The target was a Rho-binding antiterminator from Chitinophaga. The site lay along a helix near its N terminus and extended onto neighbouring strands and loops. The binder was an antibody Fv, with a heavy chain (HC) and a light chain (LC).

Target sequence: MNNSKITYTPIDCNYYDRLEAWATGQILCHIIFKSTPLQGDLSTYDGYIKNLFTINGEEFMELDNGRHLRLDQLVSVNGIALVQNQCKI

Starting binder: VH: QVQLVQSGAEVKKPGASVKVSCKASGYTFFMYFLNWMRQAPGQGLEWMGWIVPEFPKPKYADKFQGRVTFTLDTSISTAYMELSRLRSDDTAVYYCARLRKRPYRRNYWGQGTLVTVSS VL: DVVMTQSPLSLPVTLGQPASISCRSSQSMEQIPDRDSLHWYLQKPGQSPQLLIYKVSNLRSGVPDRFSGSGSGTDFTLKISRVEAEDVGVYYCMQKSRGRATFGQGTKLEIK

Numbering runs sequentially along each chain, without an antibody scheme, and residues lacking an HC or LC label belong to the target. All structures and binding outcomes here came from computation, not experiment.

The helix presented acidic D17 and E20, basic R18, and a less polar stretch at A21, W22 and T24. In the starting model, HC R100, LC K96 and HC R102 formed salt bridges with D17, E20 and nearby E59, respectively. HC F33, HC W50, HC V52 and HC F55 covered the less polar stretch.

The first design changed P to Y at LC position 33 and R to I at LC position 98, and was predicted to bind better. In the third LC loop, the arginine had only grazed T24, whereas isoleucine packed against A23, T24 and L52. Neither residue at LC position 33 held a steady contact. An aliphatic side chain probably suited this largely nonpolar patch better than a charged one, although the mutations were not tested apart. Both were carried forward in the current lead.

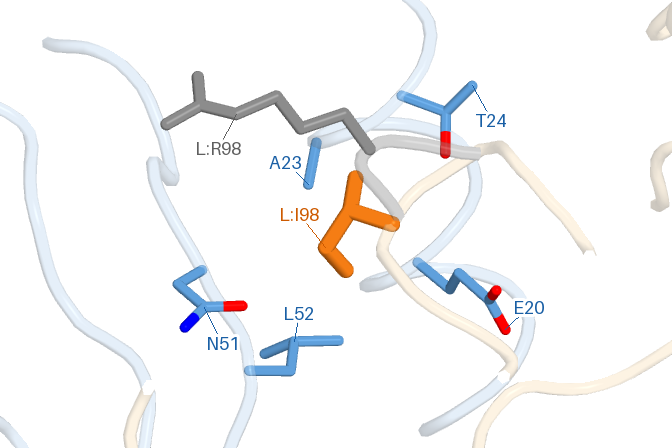
R to I at LC position 98, with the old side chain gray, the new one orange, and target E20, A23, T24, N51 and L52 blue. Each close-up shows one of several predicted models, with close polar atoms joined by dashes; the text goes by what most predictions agree on, which may be fewer bonds.

With V to W at HC position 52 and Y to L at HC position 104, predicted binding was weaker. Tryptophan, in the second HC loop, lay against A21 and W22, where valine had only brushed A21, but HC F55 lost W22 and HC R98 lost a salt bridge to D17. Leucine gave up the tyrosine's faint contacts with P10, E59 and I89. The large new ring may have gained its contacts at its neighbours' expense.

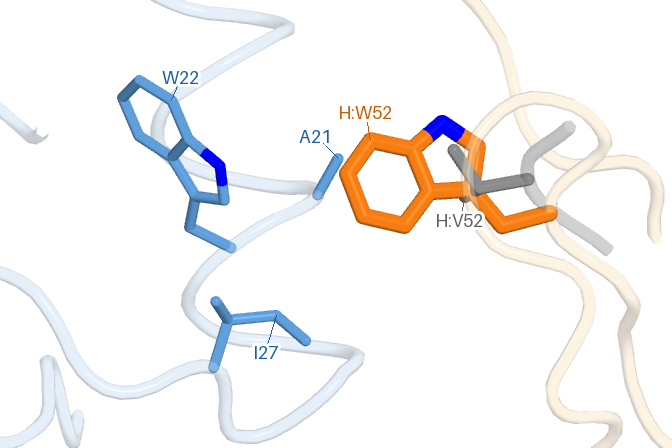
V to W at HC position 52, beside target A21, W22 and I27.

Mutating Y to F at LC position 54 and G to N at LC position 99 left the ranking about the same. The former, a framework position, had no stable contact either way. The backbone hydrogen bond from LC G99 to T24 disappeared, but the backbone of LC I98 formed one instead, perhaps compensating. Neither mutation was kept.

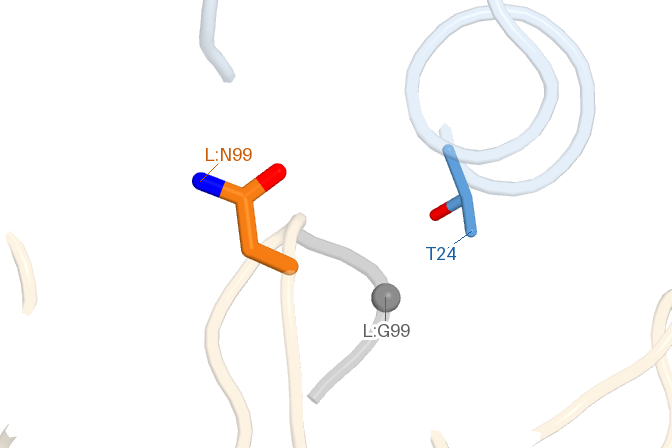
G to N at LC position 99, with target T24.

A design carrying R to K at HC position 102 and D to P at LC position 36 ranked lower. In the current lead, HC R102 reached from the third HC loop to pair with E59, hydrogen-bond to the I11 backbone and pack against I11 and Y16, while LC D36 skimmed T54. The mutant could not be placed reliably, so its contacts were unknown. Lysine keeps the charge but lacks arginine's broad hydrogen-bonding group, and proline restricts the backbone; either could have mattered.

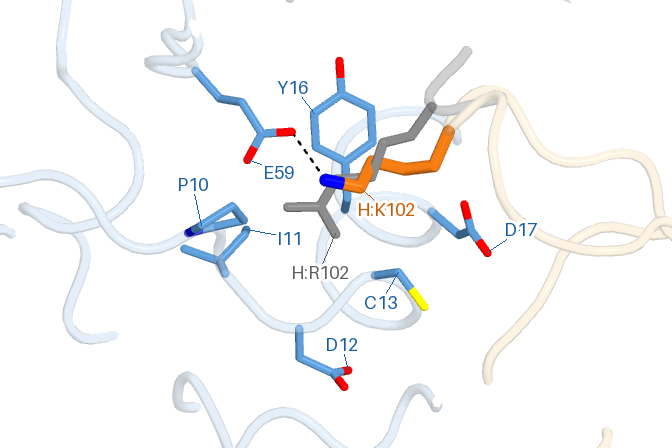
R to K at HC position 102, with target residues including I11, Y16 and E59.

Predicted binding was essentially unchanged by F to W at HC position 55 together with Y to Q at HC position 104. Phenylalanine had covered A21, W22 and I27, whereas tryptophan rested on G25 and I27. Glutamine met C13 as HC R105 left it. These looked like even exchanges, and the current lead stayed.

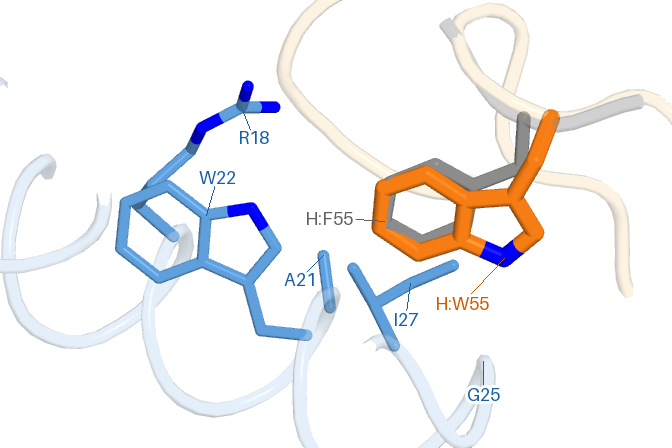
F to W at HC position 55, near target A21, W22, G25 and I27.

The next design combined R to D at HC position 105 with R to Y at HC position 106, and ranked about level with the current lead. Aspartate lost the arginine's packing on C13 and hydrogen bond to N14, while tyrosine preserved the contact with I89. HC P103 picked up C13, which may help explain why even a charge reversal was tolerated. The pair was not retained.

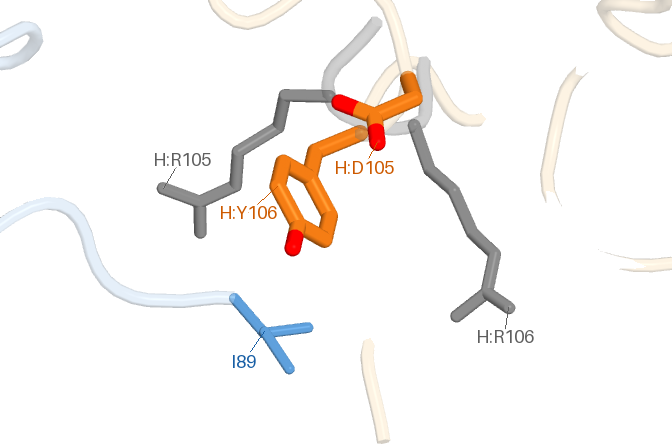
R to D at HC position 105 and R to Y at HC position 106, with target I89 and the old binder laid onto the new pose.

Changing W to S at HC position 50 and E to Q at HC position 54 made little difference to predicted binding. The tryptophan's packing on T24 and G25 vanished, as did the glutamate's salt bridge with R18, while HC K59 moved against T24. Neither original side chain appeared essential in this setting, but the current lead stood.

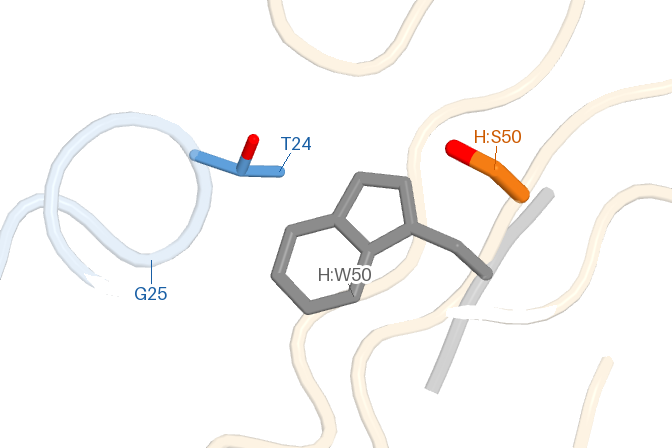
W to S at HC position 50, beside target T24 and G25.

R to V at HC position 102, paired with I to L at LC position 98, also ranked about the same. Leucine kept A23 and T24 and exchanged L52 for E20. Valine made only glancing contacts, but the binder shifted, and HC R105 took over the E59 salt bridge, the I11 backbone bond and the packing on Y16. This suggested that the spot favored an arginine, which more than one loop position could supply. The design was not adopted.

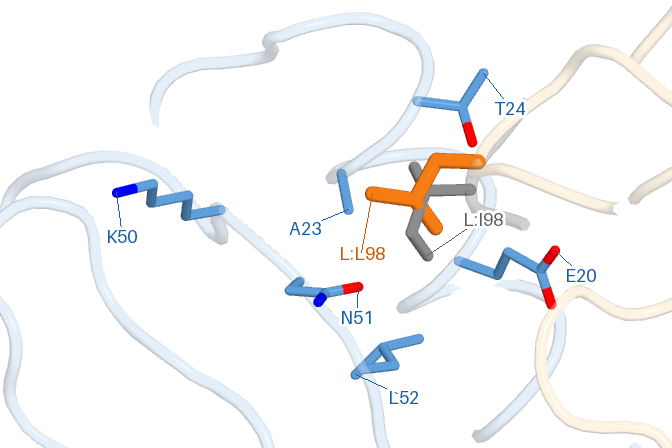
I to L at LC position 98, near target E20, A23, T24 and L52.

With W to Q at HC position 50 and Y to I at LC position 33, predicted binding held roughly steady. Glutamine still reached T24, though not G25, again suggesting that a large ring was dispensable there. LC position 33 had no lasting contact before or after. The current lead was unchanged.

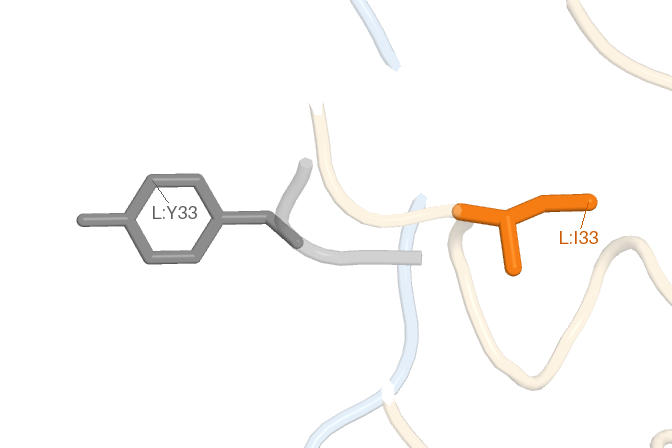
Y to I at LC position 33, with the old binder laid onto the new pose and no target residue close enough to draw.

Mutating K to R at LC position 96 and I to W at LC position 98 was predicted to impair binding. The lysine had paired with E20, and the isoleucine had fitted against A23, T24 and L52. No dependable arrangement emerged for the mutant complex. Crowding by the larger side chains was plausible, but there were no reliable contacts to confirm it.

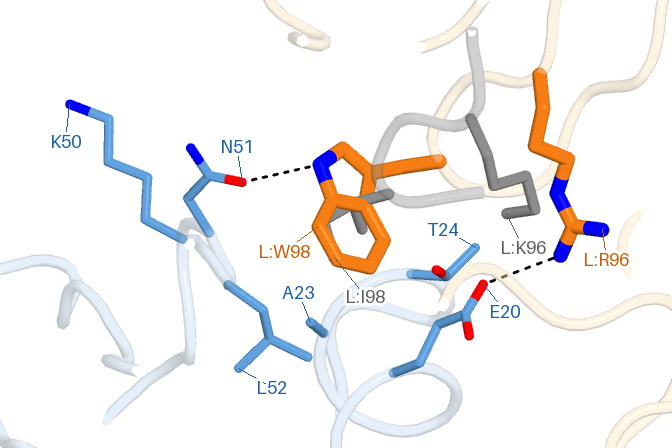
K to R at LC position 96 and I to W at LC position 98, with target residues including E20, A23, T24 and L52.

A design with M to I at HC position 31 and F to Y at HC position 55 ranked higher. Isoleucine, in the first HC loop, lost the methionine's contact with R18. Tyrosine lay on G25 and I27, leaving A21 and W22, and HC E54 gained a hydrogen bond to W22. Moving the ring may have made room for that bond, although tryptophan had moved similarly without this gain. Both mutations entered the current lead.

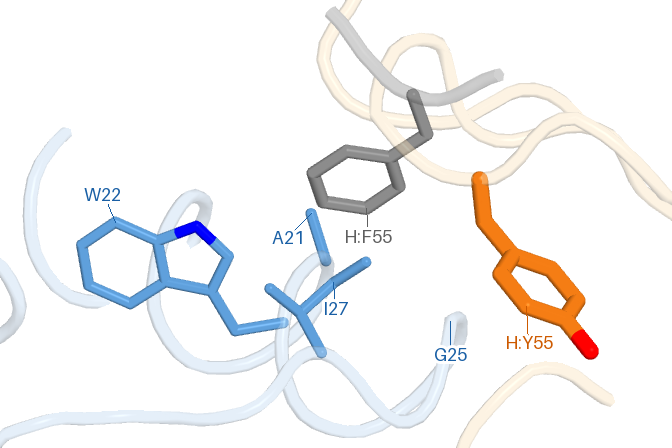
F to Y at HC position 55, beside target A21, W22, G25 and I27.

The combination of V to L at HC position 52 and D to S at LC position 34 was predicted to bind worse. Valine had packed on T24 in the current lead; leucine met A21 instead, and the bond from HC E54 to W22 was lost. Serine dropped the aspartate's light contacts with L52 and F53. As with tryptophan, extra bulk at HC position 52 may have disturbed the loop.

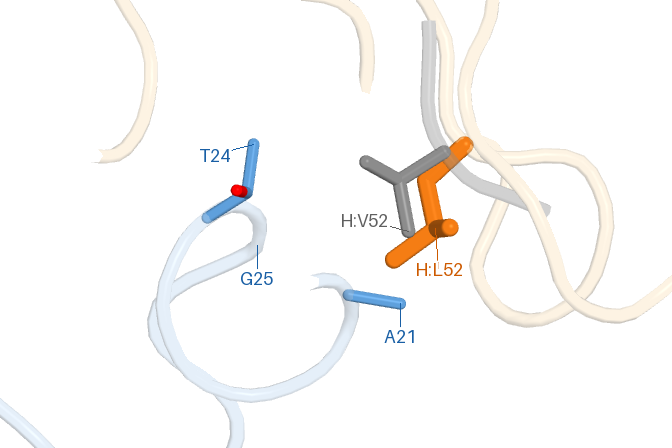
V to L at HC position 52, with target A21, T24 and G25.

When E to N at HC position 54 accompanied D to S at LC position 34, predicted binding was weaker. Asparagine kept neither the hydrogen bond to W22 nor the packing on I27, and serine again made no steady contact. Asparagine may have been too short, since the longer glutamine had been tolerated in an earlier background. However, the LC mutation shared with the preceding design could also have explained both results.

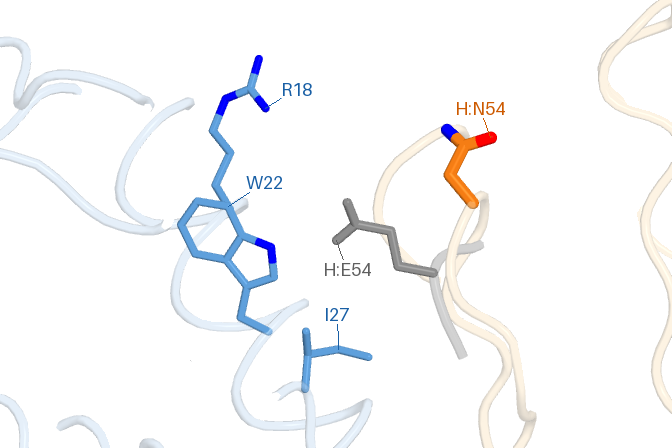
E to N at HC position 54, near target R18, W22 and I27.

Changing R to Q at HC position 100 and K to S at HC position 101 gave a design that ranked far lower. The arginine had packed against D17 and formed a salt bridge with it, whereas glutamine scarcely reached it. Serine lost the lysine's packing on L52 and its backbone-mediated hydrogen bonds with E20 and L52. The bridge from HC R98 to D17 also broke. Removing both charge and reach opposite the acidic face of the helix probably undermined the centre of the interface.

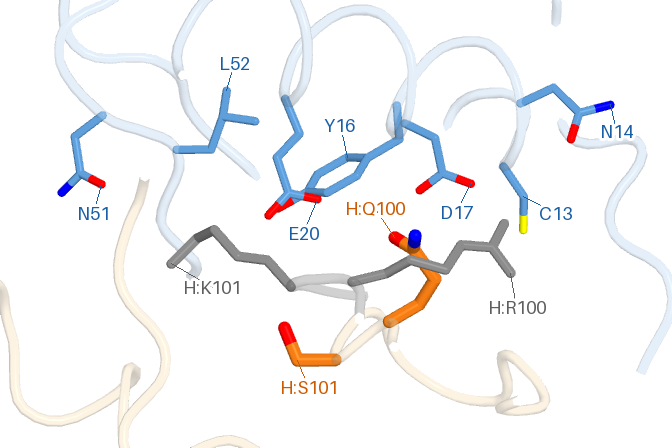
R to Q at HC position 100 and K to S at HC position 101, with target residues including D17, E20 and L52.

Together, V to L at HC position 52 and R to Q at HC position 100 were predicted to impair binding. Glutamine now hydrogen-bonded to D17 and E20, but a neutral amide cannot form a salt bridge. Leucine again traded T24 for A21, and HC E54 lost its bond to W22. The milder decline hinted that HC K101 had mattered in the preceding design, though no mutation was isolated.

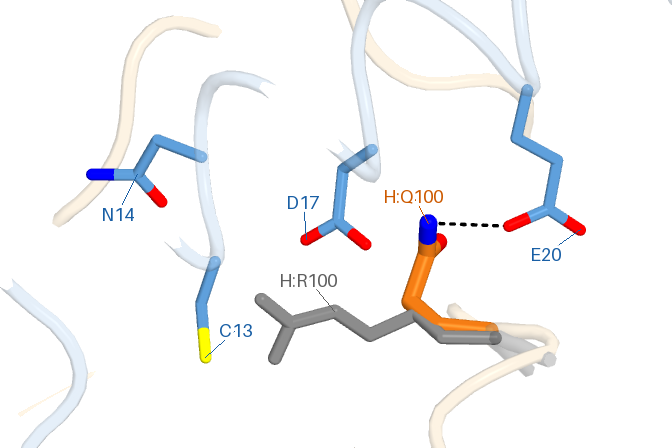
R to Q at HC position 100, beside target C13, N14, D17 and E20.

A design bearing R to Y at HC position 106 and G to H at LC position 99 ranked lower. Tyrosine brushed K88 and I89, much as arginine had brushed I89, and histidine swapped a marginal contact with T24 for one with K50. These small changes explained little, although elsewhere HC E54 lost its bond to W22 and HC R102 its packing on I11. The same tyrosine had been tolerated earlier, casting tentative suspicion on the histidine.

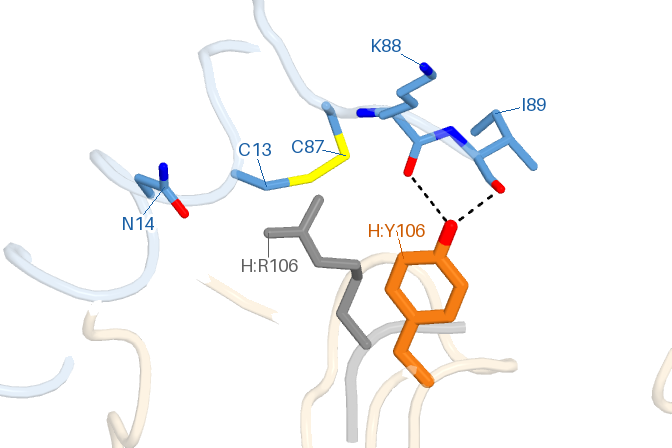
R to Y at HC position 106, with target C13, N14, C87, K88 and I89.

Mutating F to V at HC position 33 and Y to G at HC position 55 was predicted to improve binding. Valine packed on A21 and T24, where phenylalanine had covered E20 and A21. Glycine retained only a trace of the tyrosine's contact with G25 and I27. Meanwhile, HC I31 gained packing on R18, HC R102 on E59 and HC R105 on K88. Shedding the rings may have let the surrounding loops settle more favorably, and both mutations were kept.

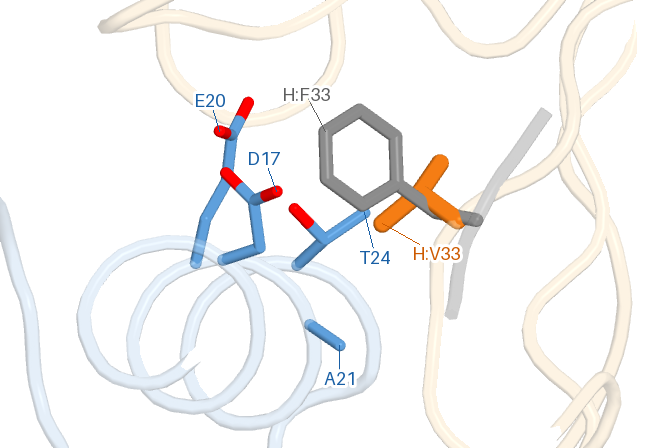
F to V at HC position 33, near target D17, E20, A21 and T24.

That design was the best overall and ranked far higher than the start, with moderate confidence in its predicted interface. It carried HC I31, HC V33, HC G55, LC Y33 and LC I98.

Final binder: VH: QVQLVQSGAEVKKPGASVKVSCKASGYTFFIYVLNWMRQAPGQGLEWMGWIVPEGPKPKYADKFQGRVTFTLDTSISTAYMELSRLRSDDTAVYYCARLRKRPYRRNYWGQGTLVTVSS VL: DVVMTQSPLSLPVTLGQPASISCRSSQSMEQIYDRDSLHWYLQKPGQSPQLLIYKVSNLRSGVPDRFSGSGSGTDFTLKISRVEAEDVGVYYCMQKSIGRATFGQGTKLEIK

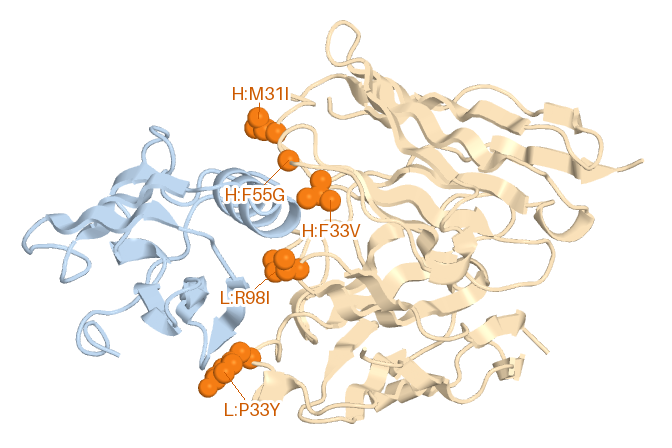
The whole final complex, with the target pale blue, the binder pale orange and side chains that differ from the start as orange spheres.

For this target, the predictions favored long basic side chains facing the acidic residues: HC R98 and HC R100 at D17, LC K96 at E20, HC K101 spanning E20 and L52, and an arginine, here HC R102, between E59 and the I11 backbone. Around A21, A23, T24 and L52, they favored modest aliphatic residues, with valine at HC positions 33 and 52 and isoleucine or leucine at LC position 98. HC E54 offered a possibly useful hydrogen bond to W22, while HC positions 50 and 55 did not need aromatic rings.

The predictions disfavored designs that enlarged HC position 52, crowded LC positions 96 and 98, put serine at LC position 34, or combined lysine at HC position 102 with proline at LC position 36. Because mutations always came in pairs, preferences at individual positions remained inferences. The clearest change to avoid was replacing both basic residues at HC positions 100 and 101 with shorter, neutral ones.